# Shaping an antibody interface against a DUF1987 protein

The target is a DUF1987 domain-containing protein from a Bacteroidota bacterium, possibly one domain of it: MDVLRFDATEDLPYVMFDNSKGVFEIAKRSLPENAILFYEPLIEHVTEYLRTPKEETNVILHFDYISTSSTKQVMKMIMQFDELSKTKKVNLNWNYDIGDTDMLQTGSRLEKLTGMKFLFNEVRS

The starting binder is an antibody Fv: VH: DVKLQESGGGLVQPGGSLKLSCAASGFTISKKMMSWVRQTPEKRLEWVAYIAPDDDETYYPDTVKGRFTISRDNAKNTLYLQMNSLKEDTAMYYCARLKVLSSGSLGMDVWGAGTTVTVSS VL: DIQMTQSPSSLSASLGGKVTITCKASQDIYKQLAWYQHKPGKGPRLLIHYASTLHPGIPSRFSGSGSGRDYSFSISNLEPEDIATYYCLQVLDSLTFGGGTKLEIK

Residues are numbered sequentially along each chain. The site centers on a target helix carrying Ile36, Leu37, Phe38, Glu40, Pro41 and Glu44. Beside it lie the loop from Pro32 to Asn34 and a patch formed by Phe6, Asp7 and Leu12. The heavy chain covers most of the helix, while the light chain meets the loop and the patch.

Every statement about binding comes from a prediction, and structures and outcomes alike are computed rather than measured. Each design makes one edit to the best design so far.

## The light chain at target Phe6

Light-chain L92I against the starting design is about a tie in predicted binding. Leucine at this CDR-L3 position rests against target Phe6, Leu12 and Phe38. Isoleucine, which branches closer to the backbone, keeps Leu12 and Phe38 but loses Phe6, apparently at little cost. Leucine stays.

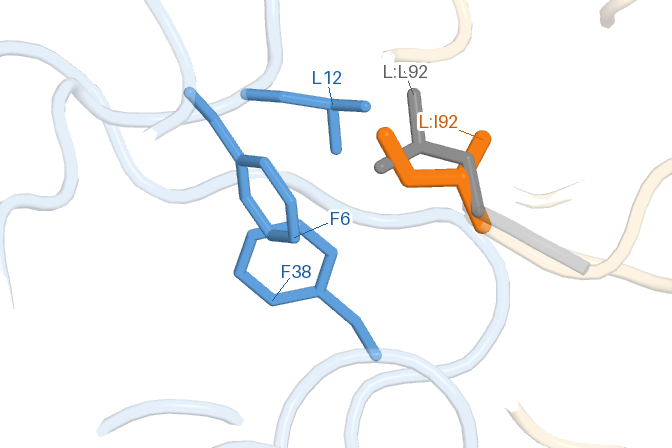
Light-chain L92I beside target Phe6, Leu12 and Phe38, with the old side chain gray, the new one orange and the target residues blue. The close-ups each come from a single predicted structure, whose polar contacts are dashed; only those that persist from model to model count as bonds in the text.

Light-chain Q32S is expected to strengthen the complex with the target. The glutamine in CDR-L1 touches target Phe6, whereas the smaller serine makes no lasting contact. Elsewhere, heavy-chain Tyr59 gains contact with target Ile36. Removing a long polar side chain from beside an aromatic ring may let the antibody settle better, although the local contacts alone do not explain the gain. The edit is carried forward.

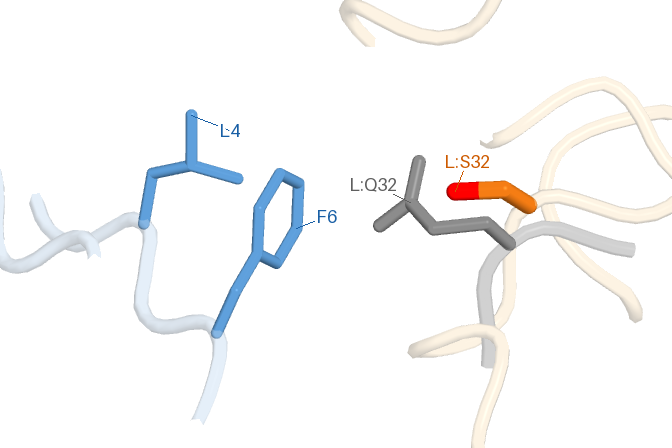
Light-chain Q32S with target Leu4 and Phe6.

## Around target Ile36 and Leu37

With heavy-chain Y50F, the modelled association with the target seems to improve. The tyrosine in CDR-H2 lies on target Ile36 and Leu37, and phenylalanine keeps both while adding Asn34. Light-chain Asp93 also adjusts, reaching target Phe38 and now using its own backbone to hydrogen-bond to the backbone of target Asn34. A ring without a hydroxyl plausibly suits this hydrophobic surface better. This design, carrying both edits, becomes the best so far.

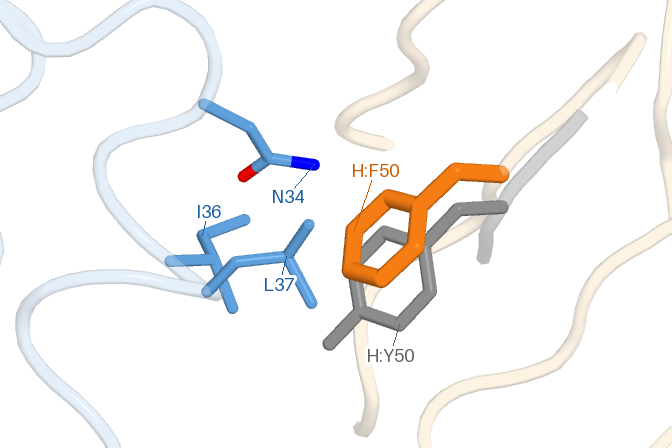
Heavy-chain Y50F with target Asn34, Ile36 and Leu37.

Heavy-chain M33I against the best design so far gives neither a clear advantage in predicted binding. Methionine and isoleucine at this CDR-H1 position both touch target Ile36 and Glu40, so either hydrophobic shape appears adequate. Neighboring contacts show a mixture of gains and losses, and methionine is retained.

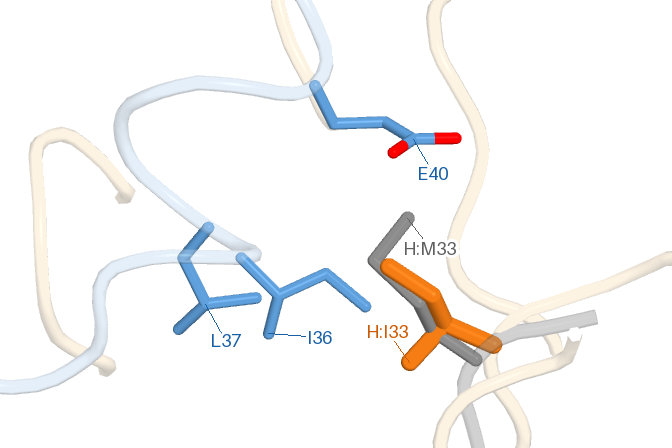
Heavy-chain M33I with target Ile36, Leu37 and Glu40.

## CDR-L3 along the target loop and helix

Light-chain L95P is expected to weaken the complex. Proline still touches target Leu37, as leucine does, but light-chain Asp93 loses its contact with target Leu12 and its backbone-to-backbone hydrogen bond with target Asn34. Heavy-chain Val100 also leaves target Pro41. Proline restricts the backbone and may reshape CDR-L3 in a way that new hydrogen bonds to the target loop do not offset. The edit is dropped.

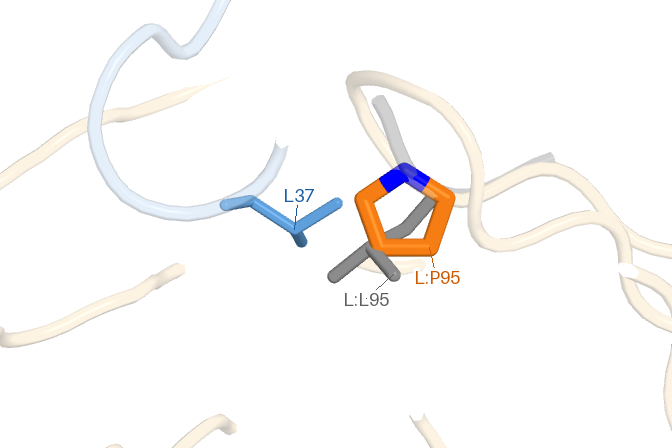
Light-chain L95P with target Leu37.

With light-chain D93T, the computed association seems to deteriorate. Aspartate fits against target Leu12, Pro32, Glu33 and Phe38 and forms hydrogen bonds with the backbone of Glu33 and Asn34. Threonine retains only the bond to Glu33. Removing a negative charge near a glutamate might look helpful, but the close fit of aspartate appears to matter more, even though light-chain Ser94 gains a hydrogen bond to target Glu33. Aspartate stays.

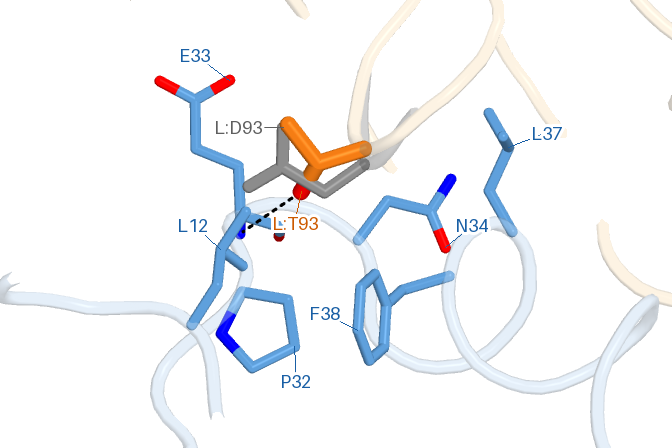
Light-chain D93T with target Leu12, Pro32, Glu33, Asn34, Leu37 and Phe38.

## The acidic edges of the site

Light-chain Y30E against the best design so far is roughly a draw in predicted binding. Like tyrosine, glutamate at this CDR-L1 position touches target Phe6 and hydrogen-bonds to the backbone of target Asp7. It also brings a negative charge close to that aspartate, with no evident net penalty. The edit is not adopted.

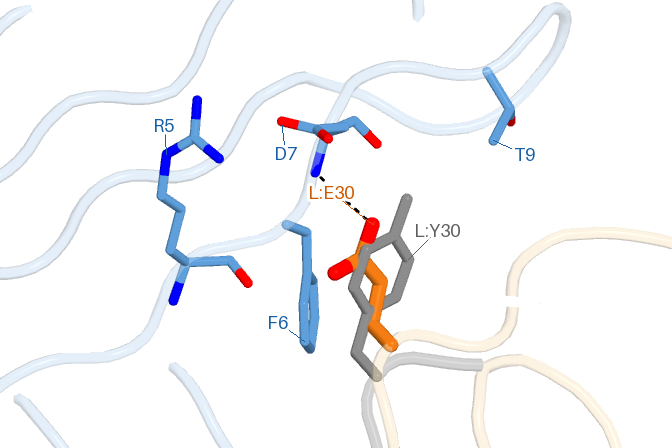
Light-chain Y30E with target Arg5, Phe6, Asp7 and Thr9.

Heavy-chain V100R is predicted to loosen the complex. The valine in CDR-H3 sits against target Glu40, Pro41 and Glu44. Arginine forms salt bridges with both glutamates but gives up Pro41. Meanwhile, heavy-chain Met33 loses target Glu40, and heavy-chain Ala52 and Glu57 lose target Ile36. Charged groups must shed water to pair, and the new bridges probably repay too little to cover the disturbed packing. Valine is kept.

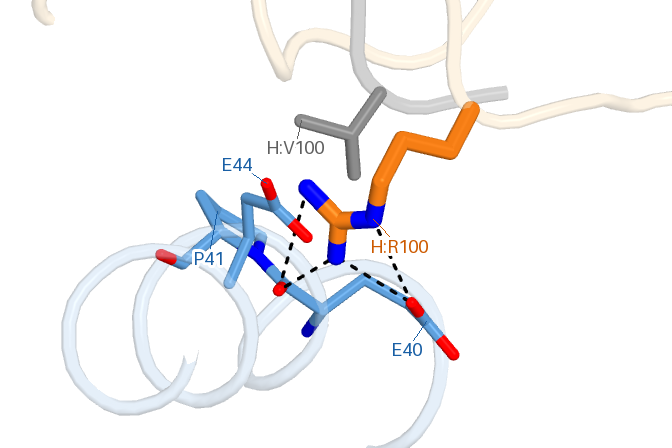
Heavy-chain V100R with target Glu40, Pro41 and Glu44.

With light-chain Y30V, the modelled association seems to hold. Valine preserves the contact with target Phe6 but lacks the hydrogen bond to the backbone of target Asp7, which suggests that this bond contributes little. The best design so far is unchanged.

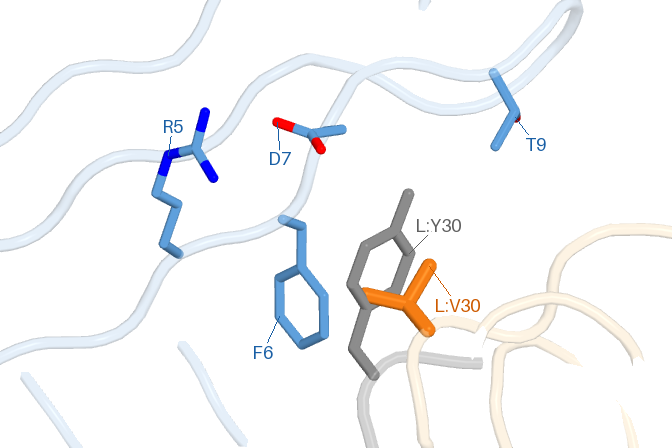
Light-chain Y30V with target Arg5, Phe6, Asp7 and Thr9.

## The target surface from Asn34 to Pro41

Heavy-chain F50S against the best design so far leaves a large predicted advantage with the existing design. Phenylalanine covers target Asn34, Ile36 and Leu37, while serine makes no stable contact, and heavy-chain Glu57 loses target Ile36 as well. Read alongside Y50F, this suggests that the position needs a broad nonpolar surface, which phenylalanine supplies best of the residues tried. Serine is rejected.

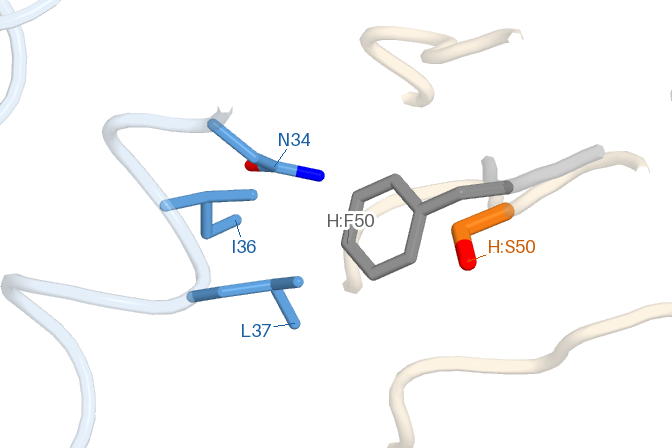
Heavy-chain F50S with target Asn34, Ile36 and Leu37.

Light-chain L95F is expected to weaken the complex. The ring touches target Leu37, as leucine does, but heavy-chain Val100 loses target Pro41, just as with proline here. Changing the shape of this residue may therefore shift how the heavy chain sits on the helix. Leucine remains.

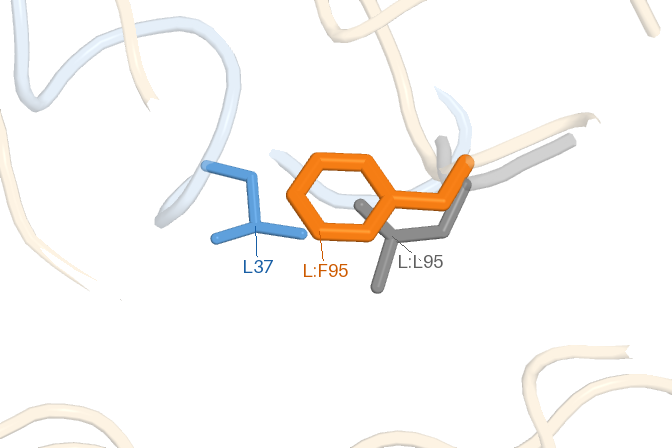
Light-chain L95F with target Leu37.

With heavy-chain Y59H, the predicted association appears about the same. Both rings at this CDR-H2 position lie against target Asn34, so the smaller histidine seems able to do the same job. Tyrosine is retained.

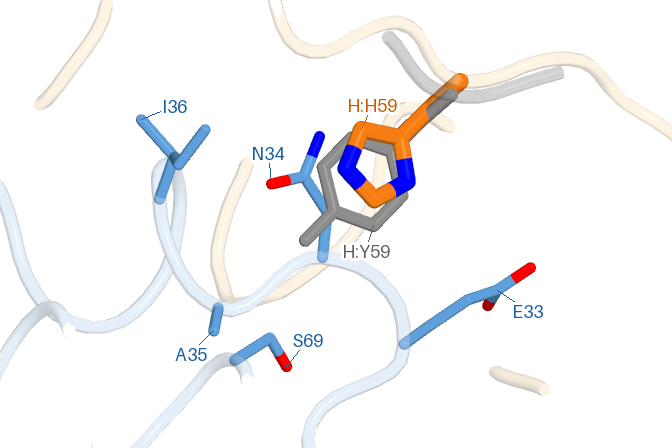
Heavy-chain Y59H with target Glu33, Asn34, Ala35, Ile36 and Ser69.

When heavy-chain L106R is set against the best design so far, predicted binding favors the existing design. The leucine in CDR-H3 contacts target Leu37 and Pro41. Arginine keeps both and adds a hydrogen bond to the Leu37 backbone, but heavy-chain Phe50 loses its own contact with that residue. A long, charged side chain probably disturbs this hydrophobic cluster, and the edit is set aside.

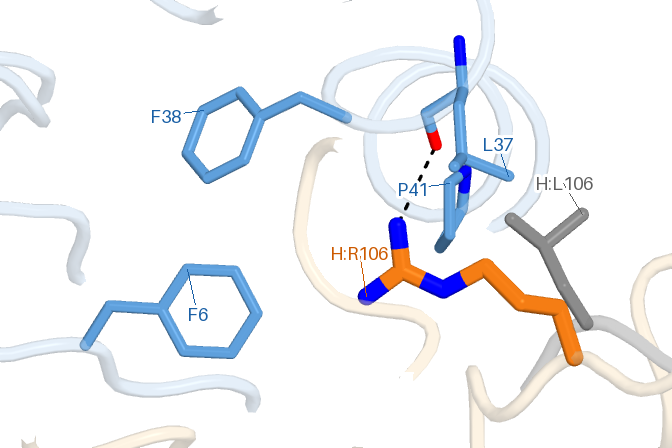
Heavy-chain L106R with target Phe6, Leu37, Phe38 and Pro41.

## The light chain and the target loops

Light-chain Y30F is expected to strengthen the complex. Phenylalanine gives up the hydrogen bond to the backbone of target Asp7, but its packing extends from target Phe6 to Asp7 and Thr9. Glutamate keeps that bond and valine loses it, yet both pack only against Phe6 and both tie with tyrosine. The wider contact is thus the likelier source of the gain. The edit is carried forward.

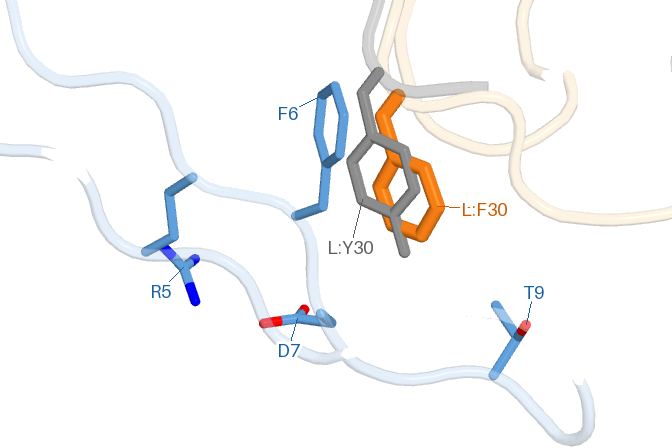
Light-chain Y30F with target Arg5, Phe6, Asp7 and Thr9.

With light-chain S94W, the computed association seems to deteriorate sharply. The serine in CDR-L3 simply touches target Glu33, whereas tryptophan also hydrogen-bonds to it and reaches Asn34. However, light-chain Asp93 exchanges its backbone-to-backbone bond with target Asn34 for a side-chain one, heavy-chain Tyr59 loses target Asn34, and heavy-chain Glu57 loses target Ile36. The bulky indole probably wedges its neighbors out of place. Serine stays.

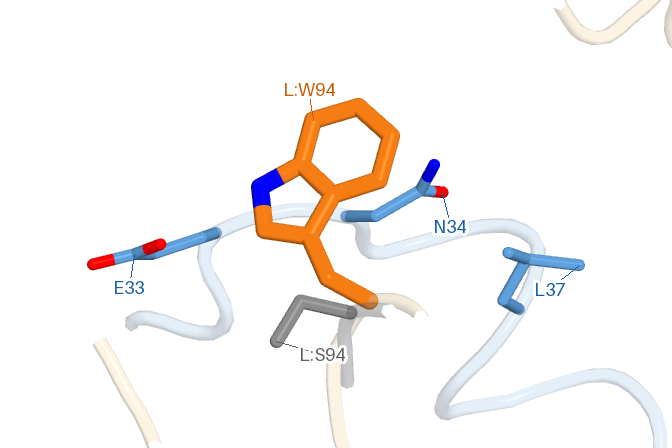
Light-chain S94W with target Glu33, Asn34 and Leu37.

## The whole interface

The best design overall combines light-chain Q32S and Y30F with heavy-chain Y50F. Its predicted binding is far better than that of the starting design, and its interface is modelled with confidence.

Its sequence is: VH: DVKLQESGGGLVQPGGSLKLSCAASGFTISKKMMSWVRQTPEKRLEWVAFIAPDDDETYYPDTVKGRFTISRDNAKNTLYLQMNSLKEDTAMYYCARLKVLSSGSLGMDVWGAGTTVTVSS VL: DIQMTQSPSSLSASLGGKVTITCKASQDIFKSLAWYQHKPGKGPRLLIHYASTLHPGIPSRFSGSGSGRDYSFSISNLEPEDIATYYCLQVLDSLTFGGGTKLEIK

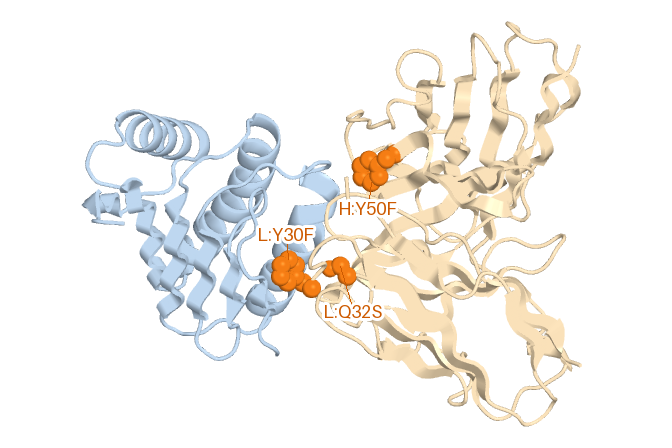
The final complex, with the target pale blue, the binder pale orange and the side chains that differ from the start shown as orange spheres.

The predictions favor a binder that covers target Ile36, Leu37 and Pro41 with well-fitted nonpolar side chains: phenylalanine at heavy-chain 50, valine at heavy-chain 100, and leucine at heavy-chain 106 and light-chain 95. A salt bridge from heavy-chain Glu57 to target Lys72 accompanies this cluster, though no edit tests it. At the target's Pro32 to Asn34 loop, they favor light-chain Asp93, bonded to the target backbone, with a small serine beside it. Near target Phe6, they favor phenylalanine at light-chain 30 and serine at light-chain 32. Heavy-chain 33 and 59 and light-chain 92 tolerate the similar residues tried.

The predictions disfavor removing the ring at heavy-chain 50, placing arginine at heavy-chain 100 or 106, and putting threonine at light-chain 93, tryptophan at 94, or proline or phenylalanine at 95. On this surface, an added hydrogen bond or salt bridge is not expected to pay when it costs the surrounding packing.